Fitting an antibody Fv to a bacterial DUF3223 domain

The surface this antibody covers is a helical face of a bacterial DUF3223 domain-containing protein, together with a neighboring stretch of strand and loop near its N-terminus. Small alanines and larger aliphatic side chains lie there among charged groups. The effects described here come from structure prediction, and real binding may differ.

The target sequence is: MPAKPIDLGPMHFEKKEDAVAYLHKMLHRYDLGDKVSDDDAIILRAALAHHRDAEVKVGCGITYFSVRTADFGTRCFWLNRNDGTTEKFSHKTCIYST

The starting Fv is: VH: EVQLVQSGPELKKPGASVKVSCKASGYISRSLLLNWVRQAPGQGLEWMGWIIFFWGEPTYADDFKGRFVFSLDTSVSTAYLQISSLKAEDTAVYYCERINYHNNWGQGTLVTVSS VL: DIQVTQSPSSLSASVGDRVTITCITSTDISKFSNWYQQKPGKVPKLLISGASNLQPGVPSRFSGSGSGTDFTLTISSLQPEDVATYYCLQLHNGLFTFGQGTKVEIK

Numbering runs sequentially along each chain rather than by an antibody scheme. Binder residues carry a VH or VL label, and all others belong to the target. Each candidate is built on and compared with the reference, the best design so far.

The first candidate, VH Ser31→Tyr in CDR-H1, is predicted to diminish binding sharply. The serine sits against Ala46 and His50, hydrogen bonding to His50 and the backbone of Asp7. With tyrosine, the complex cannot be placed with confidence. Perhaps the ring, in these surroundings, cannot make up for the lost bonds.

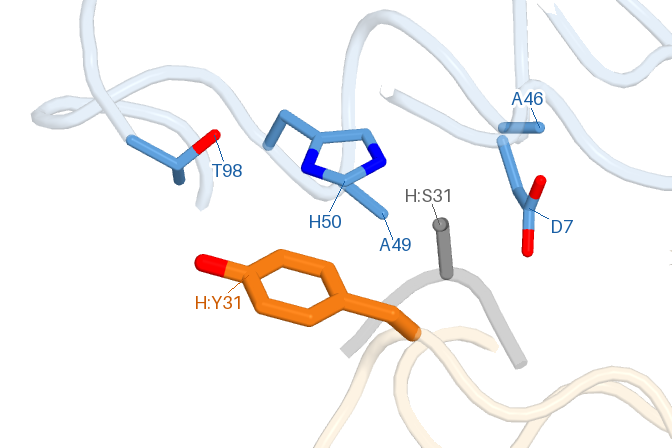
VH Ser31→Tyr near target Asp7, Ala46, Ala49 and His50, with the old side chain gray, the new one orange and target residues blue. Dashes in these pictures mark polar contacts in a single prediction; some don't hold up in repeat predictions, and the text doesn't count them.

With VH Ser31→Asp and VL Lys31→Met together, predicted binding is essentially unchanged. The aspartate keeps the Ala46 and His50 contacts and bonds to the backbone of Gly9 instead of Asp7. In CDR-L1, methionine removes a positive charge near Arg29 and lies against Asp39 and Ile43. The mutations may be individually neutral or may cancel, and neither is kept.

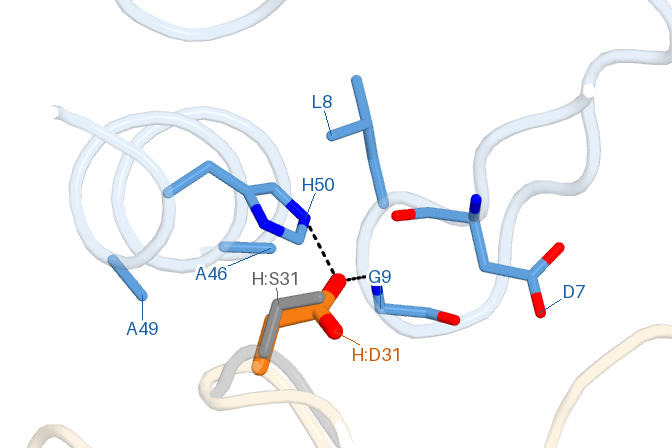
VH Ser31→Asp among target Asp7, Gly9, Ala46 and His50.



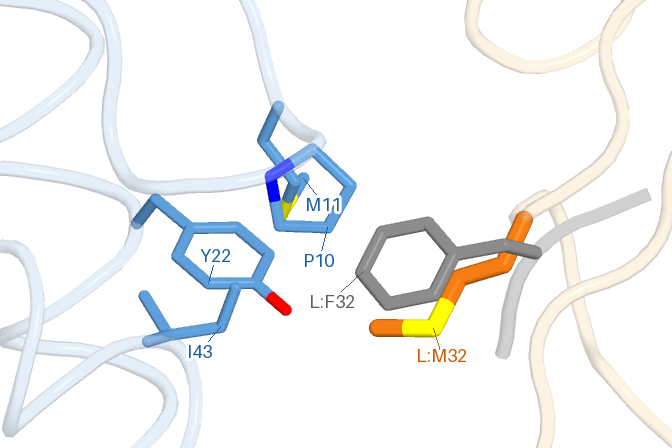
VL Phe32→Met beside target Pro10, Met11 and Ile43.

VL Phe32→Met, also in CDR-L1, makes little difference to the calculation. The ring rests on Pro10, whereas methionine reaches Met11. One hydrophobic contact seems about as good as the other, and phenylalanine stays.

VH Ile99→Phe in CDR-H3 is expected to help. Both side chains meet Pro10, so no new partner explains the gain, although a flat aromatic face often stacks well on a proline ring. This becomes the reference.

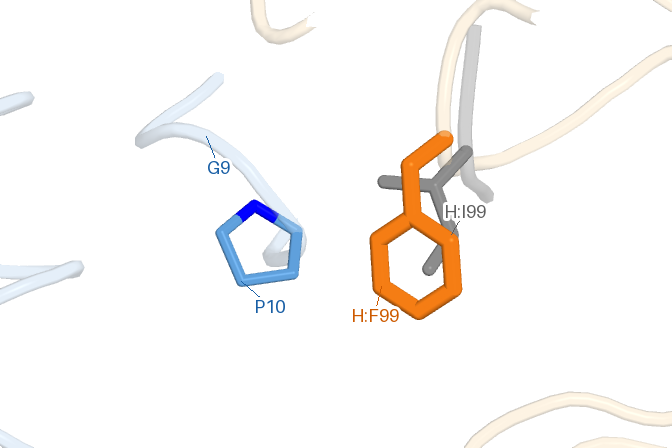
VH Ile99→Phe next to target Gly9 and Pro10.

Pairing VH Glu57→Ile with VL Leu91→Ile is strongly disfavored by the calculation. In CDR-H2, the glutamate's salt bridge to Arg45 goes, with no lasting contact in its place. In CDR-L3, leucine covers Asp39 and Ile42, while its β-branched isomer only grazes Asp39. VH Ile52 gains Ala46, but VL Phe32 loses Ile43. Either mutation could be responsible, and both are dropped.

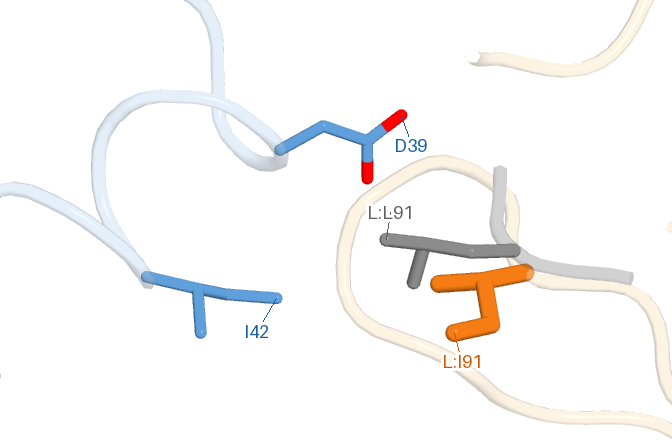
VL Leu91→Ile facing target Asp39 and Ile42.

Two CDR-H2 mutations, VH Ile52→Asn and VH Phe54→Met, leave predicted binding greatly reduced. The isoleucine only brushes Ile42, Arg45 and Ala46, but the phenylalanine spreads across Ala49, Ala54, Glu55 and Val58. No reliable pose emerges for the pair. Loss of hydrophobic cover is plausible, though the blame cannot be divided.

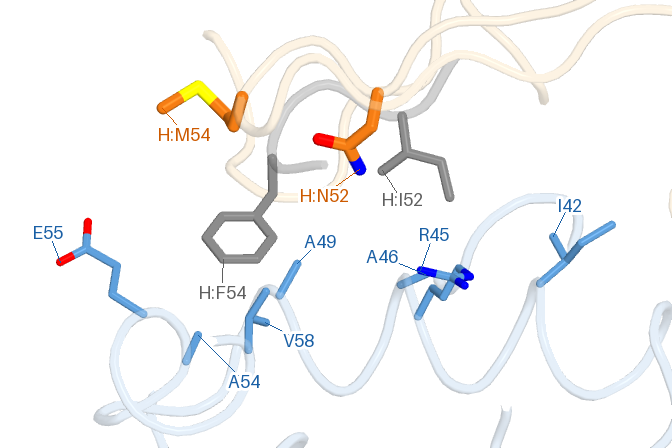
VH Ile52→Asn and VH Phe54→Met along target Ile42, Arg45, Ala46, Ala49 and Val58.

VH Ile52→Thr alone is expected to hurt. Threonine fails to hold even the isoleucine's glancing contacts, suggesting that a smaller, more polar residue is a poor match for this part of the helix.

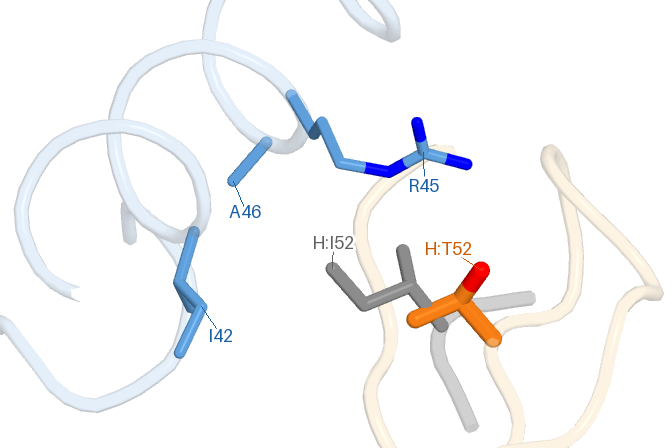
VH Ile52→Thr opposite target Ile42, Arg45 and Ala46.

VH Trp50→Ile, at the base of CDR-H2, is predicted to diminish binding. The indole reaches Ile42, and isoleucine finds no steady partner. Farther away, VH Arg30 loses its salt bridge to Glu55, and VH Phe54 lets go of Ala49 and Val58. The tryptophan may therefore help seat the neighboring loops. It stays.

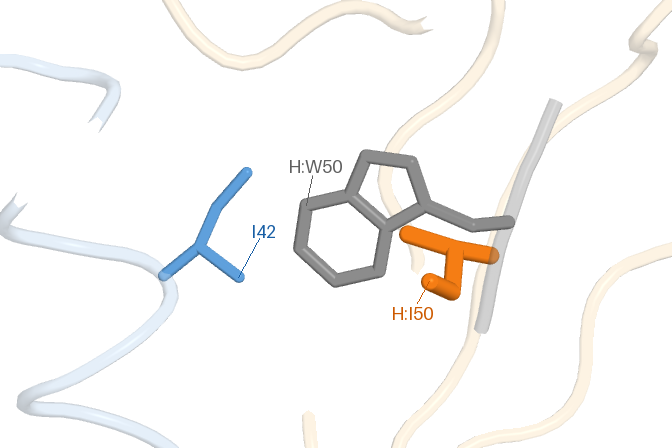
VH Trp50→Ile near target Ile42.

When VH Asn100→Ser is combined with VL Leu91→Gly, predicted binding falls steeply. The CDR-H3 asparagine hydrogen bonds to the Pro10 backbone, and serine bonds to Asp7 instead. Glycine gives up the leucine's hold on Asp39 and Ile42, and VL Phe32 loses Met11. Both candidates lacking VL Leu91 fare badly, which hints at its value, but each carries a second mutation.

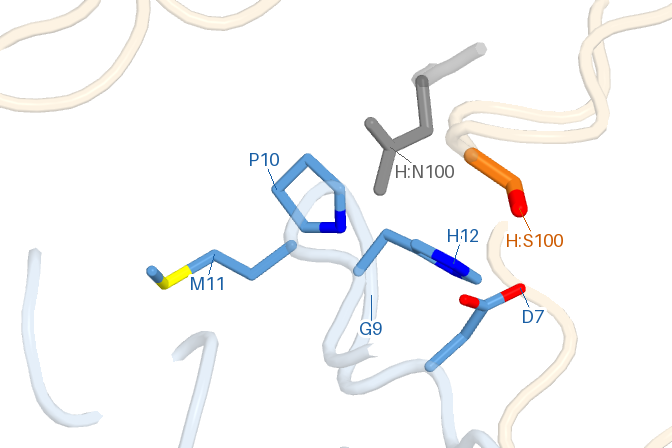
VH Asn100→Ser beside target Asp7, Gly9, Pro10 and His12.

VH Ser31→Asp, now by itself, is predicted to cut binding considerably. Aspartate keeps His50 but loses Ala46 and the Asp7 backbone. Although VL Leu91 picks up Pro10, the salt bridge from VH Arg98 to Asp7 breaks, and VL Phe32 leaves Met11 and Ile43. A carboxylate near Asp7 may be costly. The earlier neutral result could reflect compensation by VL Met31, but that design also lacked VH Phe99.

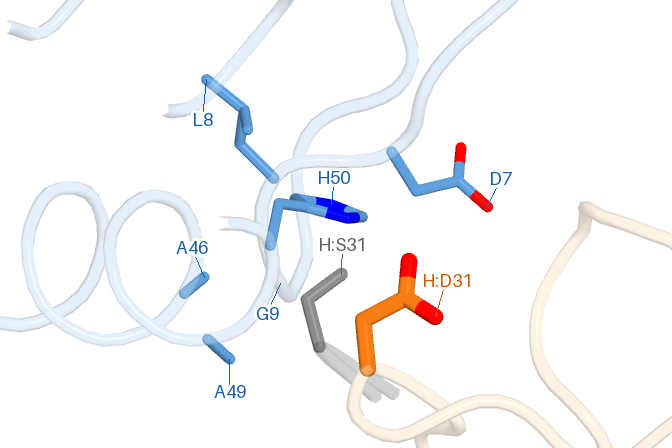
VH Ser31→Asp with target Asp7, Gly9, Ala46 and His50.

The calculation heavily disfavors VH Arg30→Tyr in CDR-H1. Arginine lies along Ala49, hydrogen bonds to its backbone and pairs with Glu55. Tyrosine cannot supply that charge, and the model settles on no trustworthy arrangement.

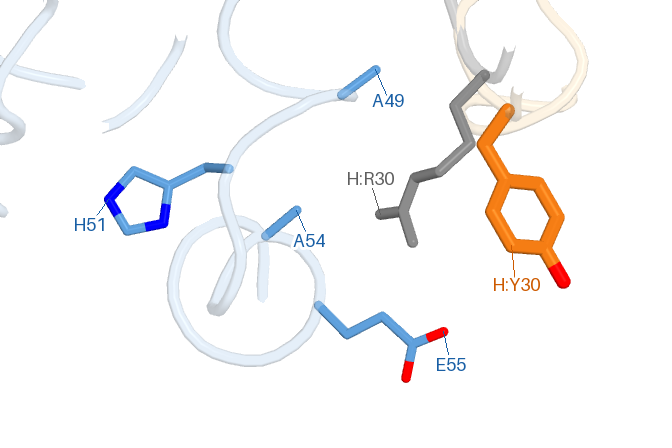
VH Arg30→Tyr near target Ala49, His51 and Glu55.

VH Arg30→His is likewise expected to hurt a great deal. Shorter and mostly neutral, histidine makes only faint contact with Ala49, and both polar interactions vanish. The position appears to need reach and positive charge, so arginine remains.

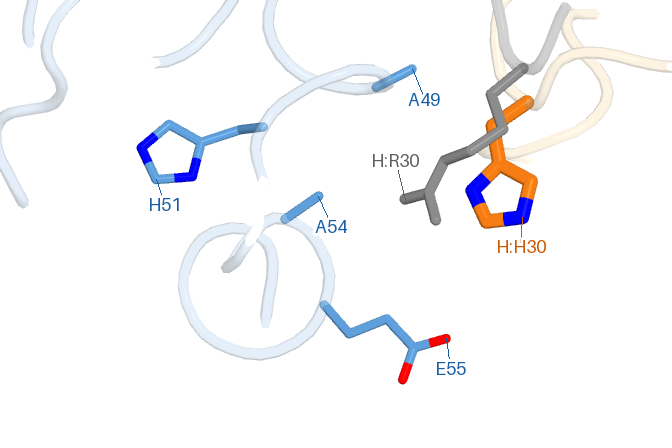
VH Arg30→His near target Ala49, His51 and Glu55.

With VH Trp55→Phe in CDR-H2, predicted binding is improved. Tryptophan bonds to the Arg45 backbone and contacts Arg45, Leu48, Val58 and Ile62. Phenylalanine keeps only Arg45 and Val58, so its own contacts do not explain the gain. VH Arg30, however, acquires a hydrogen bond to the His51 backbone, and the smaller ring may let the loops settle more comfortably. The reference now carries VH Phe55 and VH Phe99.

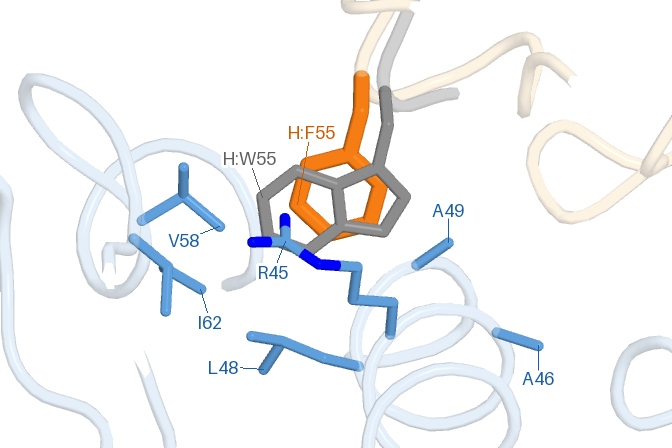
VH Trp55→Phe among target Arg45, Leu48, Val58 and Ile62.

On this reference, VH Ser31→Tyr is again strongly disfavored. The serine still touches Ala46 and hydrogen bonds to His50, and replacing it leaves the pose uncertain. The two adopted phenylalanines are evidently not enough to accommodate the tyrosine.

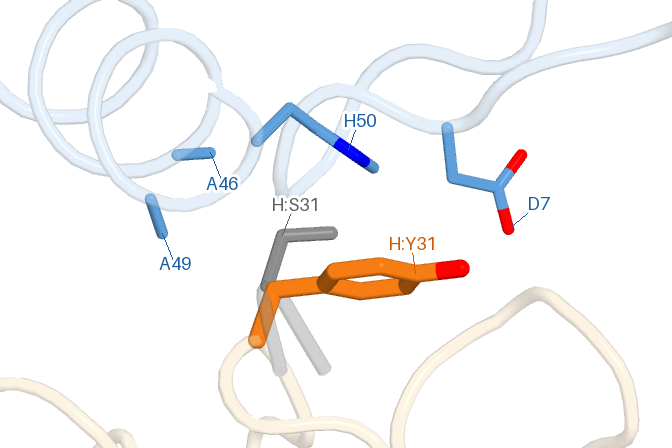
VH Ser31→Tyr by target Asp7, Ala46, Ala49 and His50.

VL Asn93→Asp in CDR-L3 reduces predicted binding. Its main-chain hydrogen bond to Asp39 survives, while VH Leu33 loses contact with Gly9. Repulsion from Asp38 and Asp39 is a likely cause, and asparagine is retained.

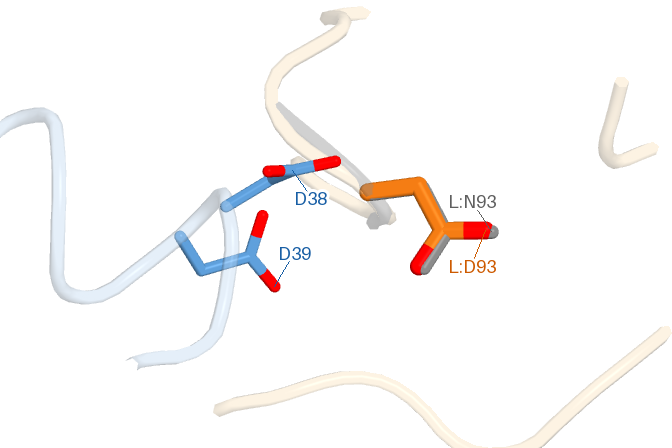
VL Asn93→Asp alongside target Asp38 and Asp39.

VH Ser31→Tyr together with VH Ile52→Phe is predicted to boost binding. The tyrosine gives up serine's hydrogen bond and Ala46 contact to lie on Ala49 and His50. Where isoleucine met only Arg45, phenylalanine spans Arg45, Ala46 and Ala49. VH Phe55 reaches Leu48, VH Glu57 bonds to Asn82 and VH Tyr101 contacts Asp7, while the VH Arg30 bond to His51 and the VH Arg98 salt bridge to Asp7 are lost.

Since tyrosine alone fares so poorly on the same reference, VH Phe52 is what makes it acceptable, perhaps by taking over Ala46 and steadying the pose. VH Phe52 is not tested alone, so whether the tyrosine adds anything remains open. Both are kept.

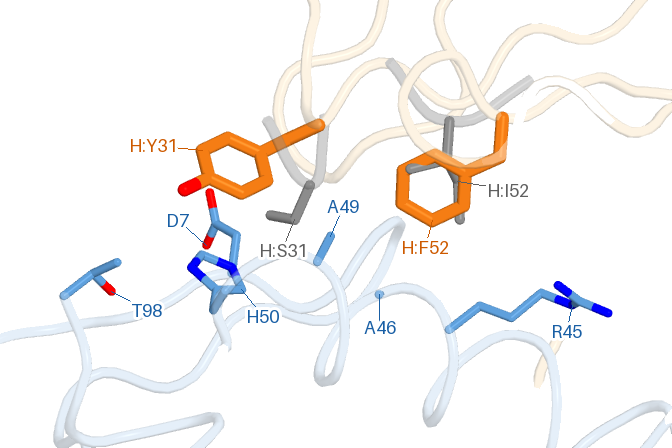
VH Ser31→Tyr and VH Ile52→Phe over target Arg45, Ala46, Ala49 and His50.

That candidate is the best overall, with a confidently modelled interface and predicted binding far better than at the start. It carries VH Ser31→Tyr, Ile52→Phe, Trp55→Phe and Ile99→Phe, with VL unchanged.

The final sequence is: VH: EVQLVQSGPELKKPGASVKVSCKASGYISRYLLLNWVRQAPGQGLEWMGWIFFFFGEPTYADDFKGRFVFSLDTSVSTAYLQISSLKAEDTAVYYCERFNYHNNWGQGTLVTVSS VL: DIQVTQSPSSLSASVGDRVTITCITSTDISKFSNWYQQKPGKVPKLLISGASNLQPGVPSRFSGSGSGTDFTLTISSLQPEDVATYYCLQLHNGLFTFGQGTKVEIK

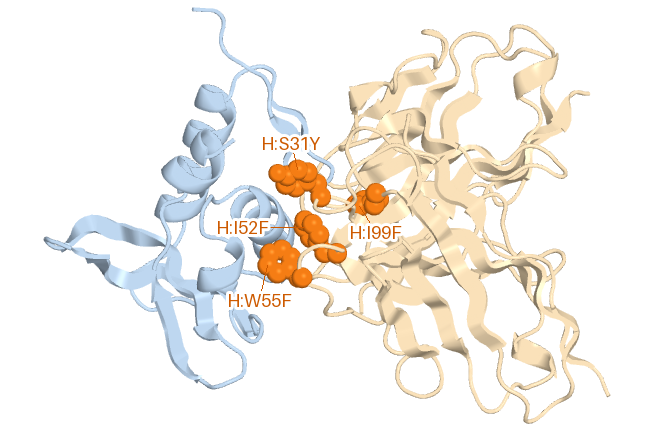
The final complex, with the target pale blue, the binder pale orange and the mutated side chains as orange spheres.

For this target, the predictions favor aromatic cover over the helical face from Arg45 to Val58, supplied by phenylalanines at VH 52, 54 and 55. Bigger is not always better, since phenylalanine outdoes tryptophan at VH 55. Pro10 is well served by phenylalanine at VH 99, with a hydrophobic residue at VL 32 and VH Tyr101 nearby. VH 30 calls for arginine to reach Glu55 and the Ala49 backbone, and VH 50 does better with tryptophan than isoleucine. VL Leu91 on Ile42 and VH Glu57 look worth keeping, on less direct evidence, as do the CDR-L3 backbone bonds to Asp39.

The calculations argue against smaller polar residues at VH 52 and against aspartate alone at VH 31 or VL 93, where the target is already acidic. They accept tyrosine at VH 31 only alongside VH Phe52, so those two positions are best chosen together.